Side-chain choices in an antibody Fv against a PAAR domain-containing protein

The target is a PAAR domain-containing protein: MSKSVVRIGDYCMEAIPHFCITGSMNVSINNKPICCQGDSFTEARVLTNGSKTVFVNGYGVGRVGDQVSCGSKITSGSPNVFCS

The starting antibody Fv is: VH: QVQLVESGGGVVRPGRSLRLSCAASGFTFSDYAMNWVRQAPGKGLEWVAYINTGGIFTYYRDSVKGRFTISRDDSKNTLYLQMNSLRTEDTAVYYCARLHSFEVRPGFDASSFDVWGLGTTVTVSS VL: DIVMTQSPLSLSVTPGEPASISCRSSQSLLNPGGINNLDWYLQKPGHSPQLLIYLVSKRLSGVPDRFSGSGSGTEYTLKISRVEAEDVGVYYCMQISRRQATFGQGTKLEIK

Backbone model:
Amino acid sequence: MSKSVVRIGDYCMEAIPHFCITGSMNVSINNKPICCQGDSFTEARVLTNGSKTVFVNGYGVGRVGDQVSCGSKITSGSPNVFCS
Amino acid sequence: QVQLVESGGGVVRPGRSLRLSCAASGFTFSDYAMNWVRQAPGKGLEWVAYINTGGIFTYYRDSVKGRFTISRDDSKNTLYLQMNSLRTEDTAVYYCARLHSFEVRPGFDASSFDVWGLGTTVTVSS
Amino acid sequence: DIVMTQSPLSLSVTPGEPASISCRSSQSLLNPGGINNLDWYLQKPGHSPQLLIYLVSKRLSGVPDRFSGSGSGTEYTLKISRVEAEDVGVYYCMQISRRQATFGQGTKLEIK
Repeated sequence: MSKSVVRIGDYCMEAIPHFCITGSMNVSINNKPICCQGDSFTEARVLTNGSKTVFVNGYGVGRVGDQVSCGSKITSGSPNVFCS
Repeated sequence: QVQLVESGGGVVRPGRSLRLSCAASGFTFSDYAMNWVRQAPGKGLEWVAYINTGGIFTYYRDSVKGRFTISRDDSKNTLYLQMNSLRTEDTAVYYCARLHSFEVRPGFDASSFDVWGLGTTVTVSS
Repeated sequence: DIVMTQSPLSLSVTPGEPASISCRSSQSLLNPGGINNLDWYLQKPGHSPQLLIYLVSKRLSGVPDRFSGSGSGTEYTLKISRVEAEDVGVYYCMQISRRQATFGQGTKLEIK
């Protein structure tokens, strides 16, 4: 149920990984800005979904398993901060 | 001693450019997101721009977007603000400010401007 | 954008008396993660701003305990239990949202 929270630098699983490159100014997880639904990834991708229950400034928090616009899922996240 | 010192302010005509610098000392500059905040004469504080650690992304107030560029050089411990197409309403004292993450709970932080520079004055007039 | 509105904008206080400054946000600053981050800054005459209070109520190290912050949601208050001459200046509330920071208009505190 609980899934690792996504931050700047976390990535999706592909042959060439894509990394979260935008995040929140006000909330950090493990000293990295939190990545939420609608945040950008490399090569003009975006995080297309996020938590339906935990939001930062109205945007669902990204988690491992959430989908990037290229169709890949996030495989990297916080080692110790989780949400559902 | 933690310190931020701005420079590069001056008097310029509308439409001209200036580049502000902020020299950091006494802390590991590369570990911190940085900001510019300005204050027009006799007015309150107004946030201008943000750059995260490593310079991966930036945010701007709407009124300067497209005209101002925030950047950082971590090898020189220096924050910059390139200000193009200056307008009279850009007249202000410009502060650099360090964004510090305060722990709310393990691994989860919230941010505040904990260190401010001395300010540098920009005057845009005909 | 989140608008921060301070009240009063100017305050004249007899030394030793209490002072209270209100800050209202146009949207709740409490997020579902339980984070409620509202800062208070003081700018003394001729000086740069300085952080006093973060996370609504936490005093930065070195800030006297006569300063206290409280509030939640859209309503926040800074109180000074006994005003001293060194407390003169302009007080700002501030919030940081996902992609911007906004300050209140400022409250000027003077000694009578």

The site consists mostly of loops, with a short strand at target V27 to I29. Heavy CDR3 makes backbone hydrogen bonds along target N26, S28 and N30. Target M25 lies against heavy W47, heavy Y50, heavy Y59 and light I96, while target D39 forms salt bridges with light R98 and light R99.

Numbering runs sequentially along each chain, and residues not marked heavy or light belong to the target. Every structure and outcome here is computed, with no laboratory measurement.

The first variant is heavy Y59F/light S97D. The tyrosine hydrogen-bonds to the G23 backbone and rests on M25, while the serine touches N57. Checked in silico, the pair looks like a large downgrade. No reliable binding arrangement emerges, so the lost hydroxyl and the added charge both remain suspects.

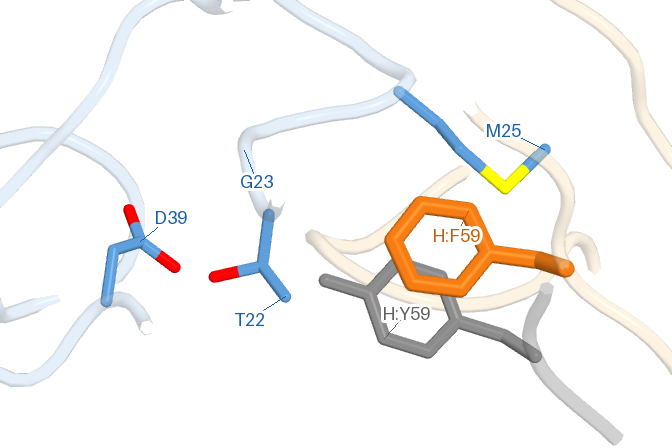
Heavy Y59F near G23 and M25, with the old side chain gray, the new one orange and target residues blue. Each close-up shows one of several predicted models, with close polar atoms joined by dashes; the text counts only contacts that most of the models share.

Light P32S replaces a CDR1 proline that lies against F55. Predicted binding moves upward, and this becomes the best design so far. The serine touches V54 and hydrogen-bonds to the F55 backbone through both its main chain and its side chain. Proline has neither an amide hydrogen nor a hydroxyl, which probably explains the gain. Nearby, light N31 acquires a hydrogen bond to the N57 backbone.

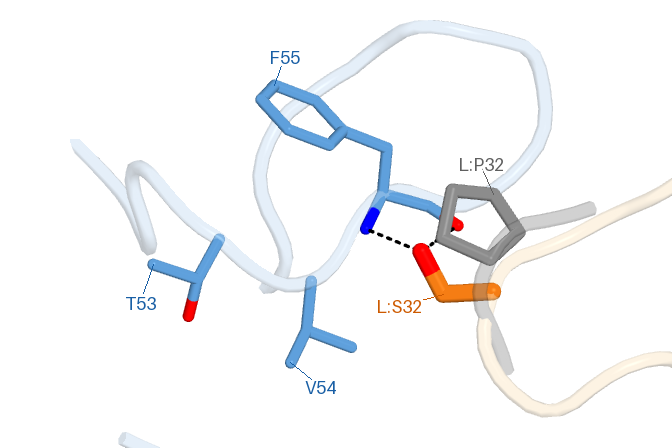
Light P32S beside T53, V54 and F55.

Heavy S111P/light R99Y changes a serine bonded to the M25 and N26 backbones and an arginine that now only grazes M25 and G38. Predicted binding suffers greatly, and the Fv cannot be placed with confidence. Proline may disrupt the backbone pairing, although removing a positive charge near D39 could also matter.

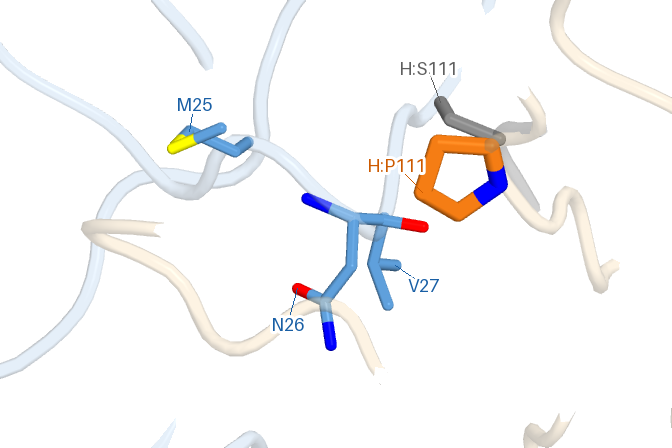
Heavy S111P laid onto the earlier design's pose, near M25, N26 and V27.

In heavy F57I/light N31D, the original phenylalanine covers I8, T22, G23 and P33, and the asparagine touches V56 and bonds to N57. By computation, this is a downgrade. The isoleucine trades G23 for I21, the aspartate lacks the N57 bond, and light S32 loses its main-chain pairing with F55. A disturbed light CDR1 is one plausible cause.

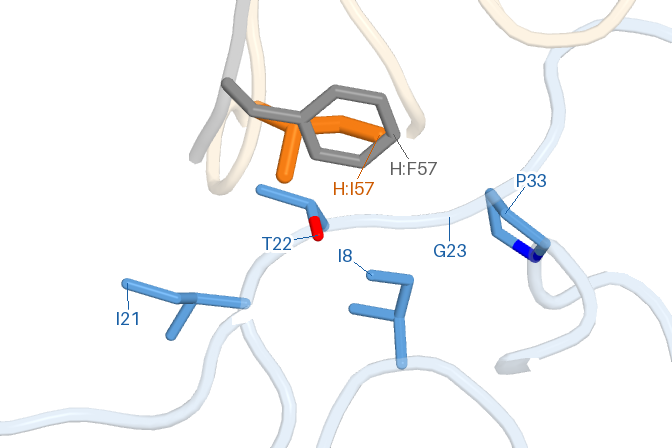
Heavy F57I among I8, I21, T22, G23 and P33.

Heavy D109S alters a CDR3 residue whose backbone pairs with S28. The direction of predicted binding is upward, and the mutation is kept. The pairing persists, and the only added contact is between light S32 and F55, so the contacts explain little. A small, neutral side chain may simply sit more easily beside the strand.

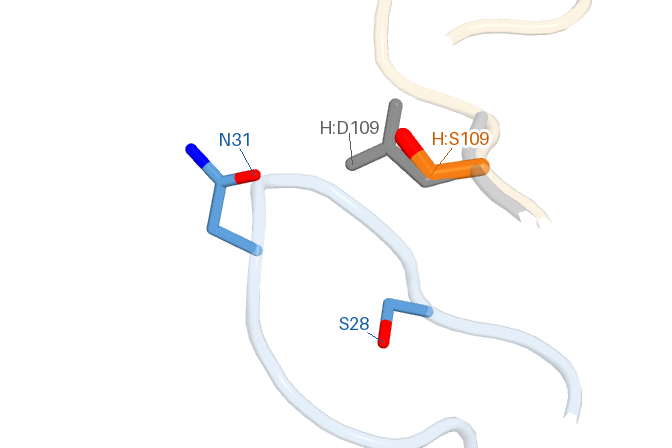
Heavy D109S beside target S28 and N31.

Heavy F57Y/light N31T returns to the phenylalanine over I8 and P33 and the asparagine bonded to N57. Modelled binding suffers. The tyrosine gains I21 but leaves P33, while the threonine gives up both the V56 contact and the hydrogen bond. Light S32 also stops packing against F55, again suggesting a looser light CDR1, though neither mutation is tested alone.

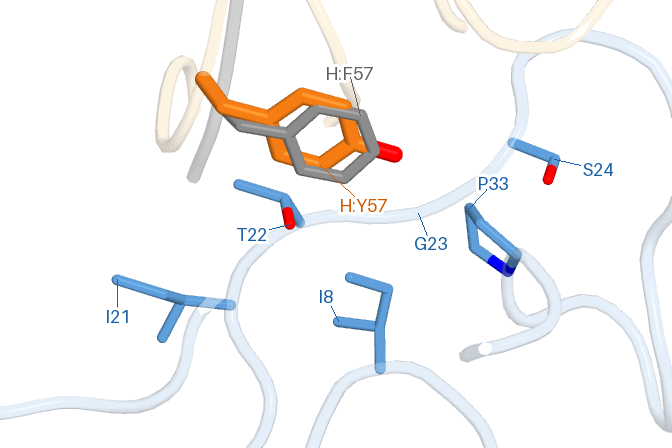
Heavy F57Y with I8, I21, T22, G23 and P33.

Light A101P replaces a CDR3 alanine that scarcely reaches M25. In silico, it looks like a step down. The proline does pack against M25, but heavy S111 and light R98 both lose their hydrogen bonds to that residue's backbone. The rigid ring seems to add packing at the expense of more valuable polar contacts.

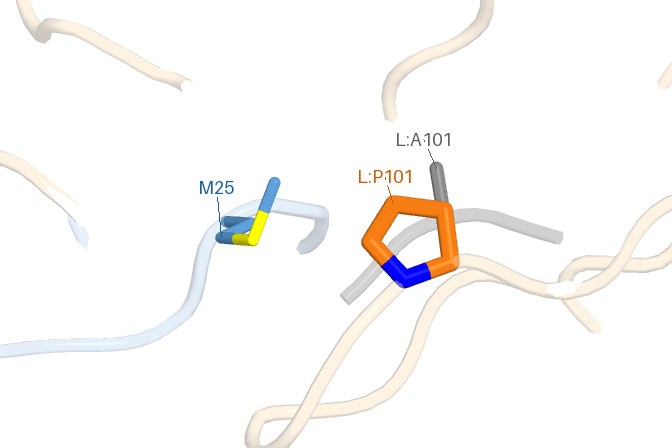
Light A101P next to M25.

Heavy S109F changes the serine paired with S28. Predicted binding heads steeply downward, with no dependable complex to inspect. Since both aspartate and serine support the backbone pairing, the likely difficulty is fitting a bulky ring beside the strand.

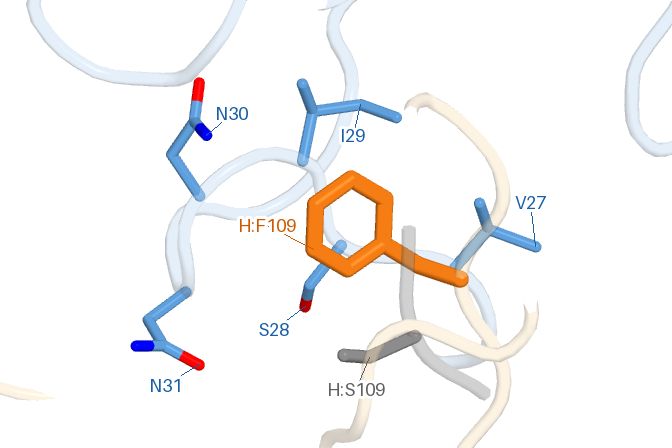
Heavy S109F laid onto the earlier design's pose, along target V27 to N31.

Light G33F/Q100S replaces a glycine with no steady target contact and a glutamine that brushes M25. Predicted binding improves, and both mutations join the best design so far. The phenylalanine settles against I34, V54, V56 and V61, while the serine remains peripheral and light N31 lets go of V56 and N57. Covering this hydrophobic patch is a plausible benefit, but the gain can be assigned only to the pair.

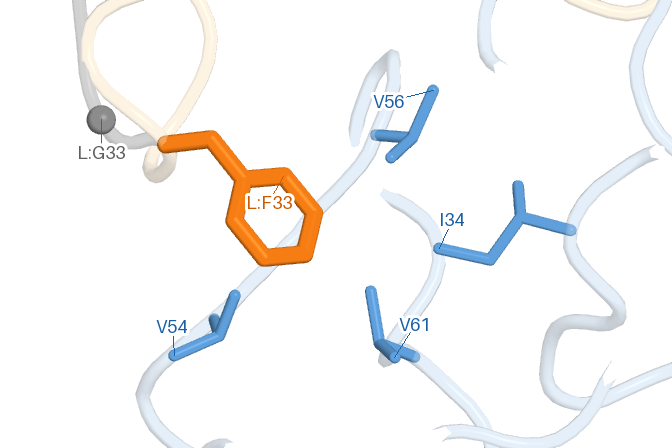
Light G33F with I34, V54, V56 and V61.

Heavy Y50F/light I96D changes two neighbours of M25, the isoleucine also contacting N26. The computed result is a large downgrade. The phenylalanine still meets M25, whereas the aspartate holds only N26, and heavy S111 loses its bond to M25. A carboxylate probably suits the nonpolar methionine poorly, though the missing tyrosine hydroxyl may contribute.

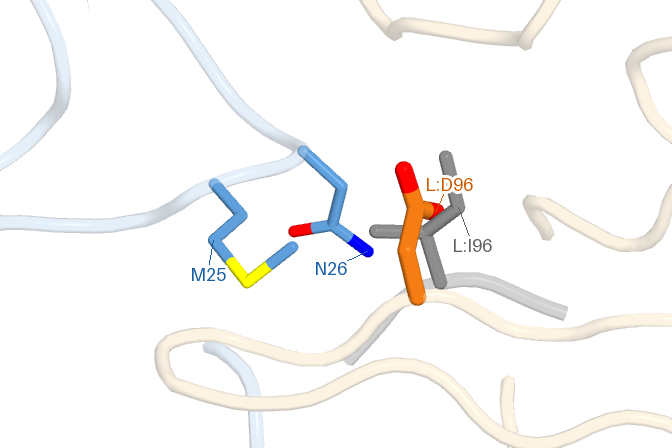
Light I96D beside M25 and N26.

Light I96Y/S97L replaces the same isoleucine and a serine now in marginal contact with M25, N26 and N57. Expected binding falls sharply. The tyrosine keeps the packing but loses the backbone hydrogen bond to N26, and the leucine only skims N57. Heavy S111 and light R98 lose their bonds to M25, suggesting that added bulk displaces the surrounding loops.

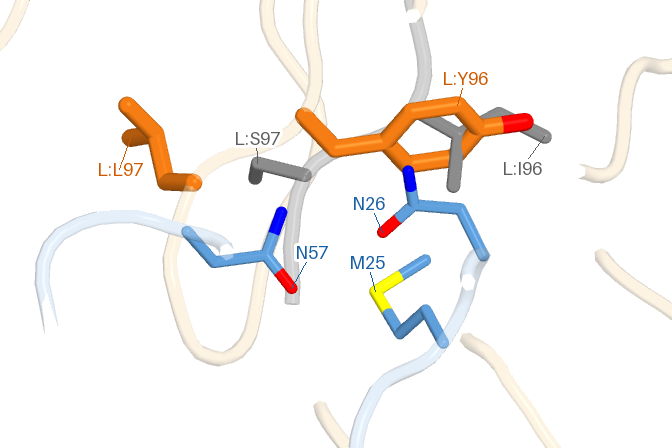
Light I96Y/S97L near M25, N26 and N57.

Heavy Y50L/light R98W alters the tyrosine on M25 and an arginine that forms a salt bridge with D39 amid contacts with S24, C36, V56, N57 and Y59. Predicted binding suffers badly. The leucine retains M25 and the tryptophan preserves much of the packing, but a hydrogen bond replaces the salt bridge. Lost charge pairing is a likely cost, perhaps alongside the loss of the tyrosine ring.

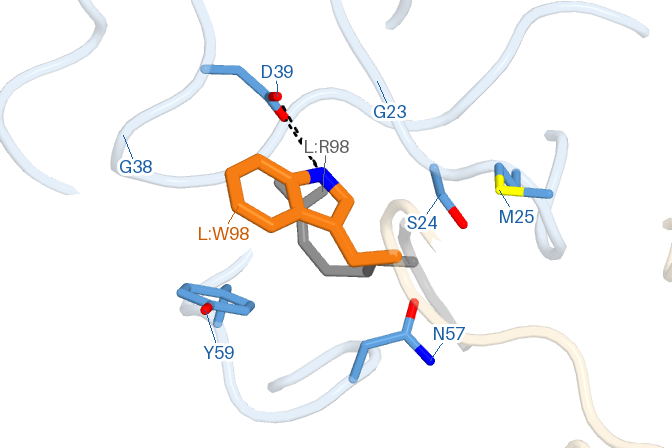
Light R98W among S24, M25, D39, N57 and Y59.

Heavy Y50N/F57L replaces two CDR2 aromatics, one on M25 and the other across I8, T22, G23 and P33. Checked by computation, it looks like a major downgrade. The asparagine still touches M25, but the leucine keeps only T22, and heavy I56 parts from I21. Thinner nonpolar packing across this loop may be responsible.

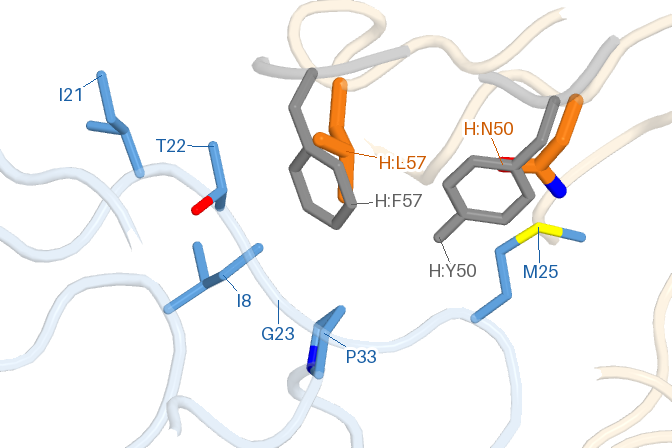
Heavy Y50N/F57L with I8, I21, T22, M25 and P33.

Heavy F57P/S101L changes that same phenylalanine and a CDR3 serine that hardly meets S28. Predicted binding moves upward, and both mutations are carried forward. The proline retains just I8 and T22, while the leucine lies against target S28 and N31. The new packing may outweigh the smaller CDR2 footprint, or proline may favorably shape its loop; the pair cannot distinguish these explanations.

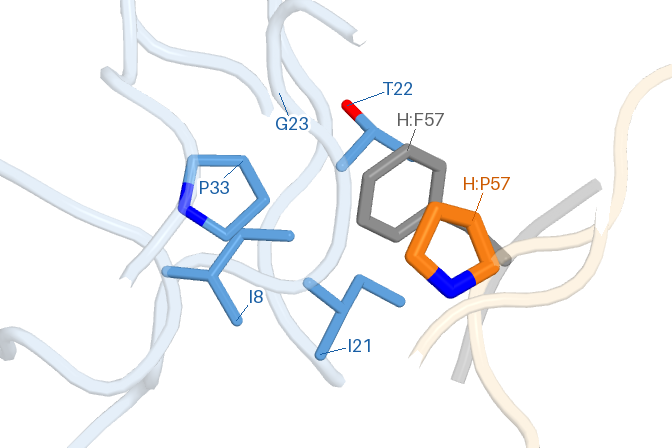
Heavy F57P near I8, I21, T22, G23 and P33.

Heavy S111R/light N37Y replaces a serine that bonds to M25 and rests on N26, and an asparagine at the fringe of N26. Modelled binding suffers. The arginine keeps the hydrogen bond but loses N26, and the tyrosine reaches V27. Heavy L101, light F33 and light R98 all shed some packing, as though the larger side chains shift the interface.

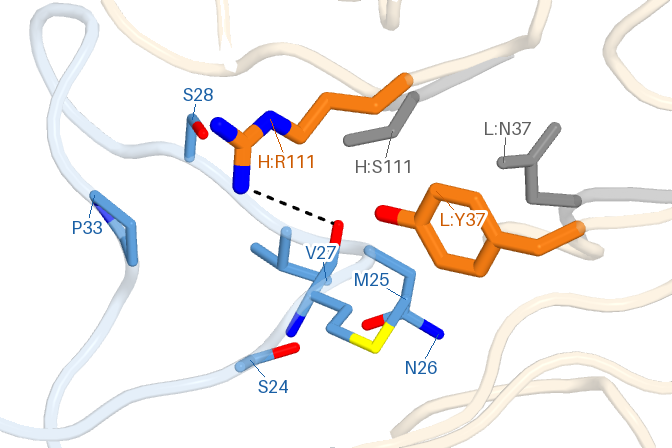
Heavy S111R/light N37Y around M25, N26, V27 and S28.

The best design overall carries heavy F57P/S101L/D109S and light P32S/G33F/Q100S. Its interface is confidently modelled, and it is predicted to bind far better than the start.

Its sequence is: VH: QVQLVESGGGVVRPGRSLRLSCAASGFTFSDYAMNWVRQAPGKGLEWVAYINTGGIPTYYRDSVKGRFTISRDDSKNTLYLQMNSLRTEDTAVYYCARLHLFEVRPGFSASSFDVWGLGTTVTVSS VL: DIVMTQSPLSLSVTPGEPASISCRSSQSLLNSFGINNLDWYLQKPGHSPQLLIYLVSKRLSGVPDRFSGSGSGTEYTLKISRVEAEDVGVYYCMQISRRSATFGQGTKLEIK

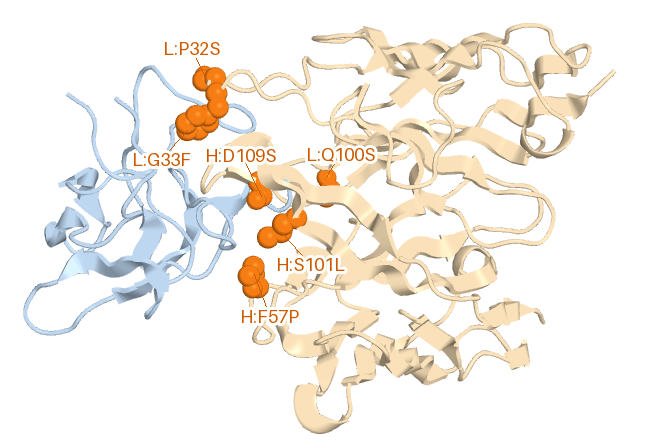
The whole final complex, with the target pale blue, the binder pale orange and side chains that differ from the start as orange spheres.

The predictions favor a binder that hydrogen-bonds along the target backbone from M25 to N30, using small residues at heavy 107, 109 and 111, with heavy F108 covering V27 and I29. Around M25, they favor the aromatics heavy W47, Y50 and Y59 together with the aliphatic light I96. D39 is best matched by positive charge at light 98 and 99. Light CDR1 does best with serine at light 32 to bond to the F55 backbone and, on the evidence of a paired change, a large hydrophobic residue at light 33. Heavy 57 need not be aromatic, at least when proline there accompanies leucine at heavy 101.

The predictions disfavor a bulky ring at heavy 109 and proline at light 101. Paired mutations also argue, less directly, against proline or arginine at heavy 111, aspartate or tyrosine at light 96, and removing the charge at light 98. Extra packing generally appears a poor trade when it costs the hydrogen bonds to the M25 backbone.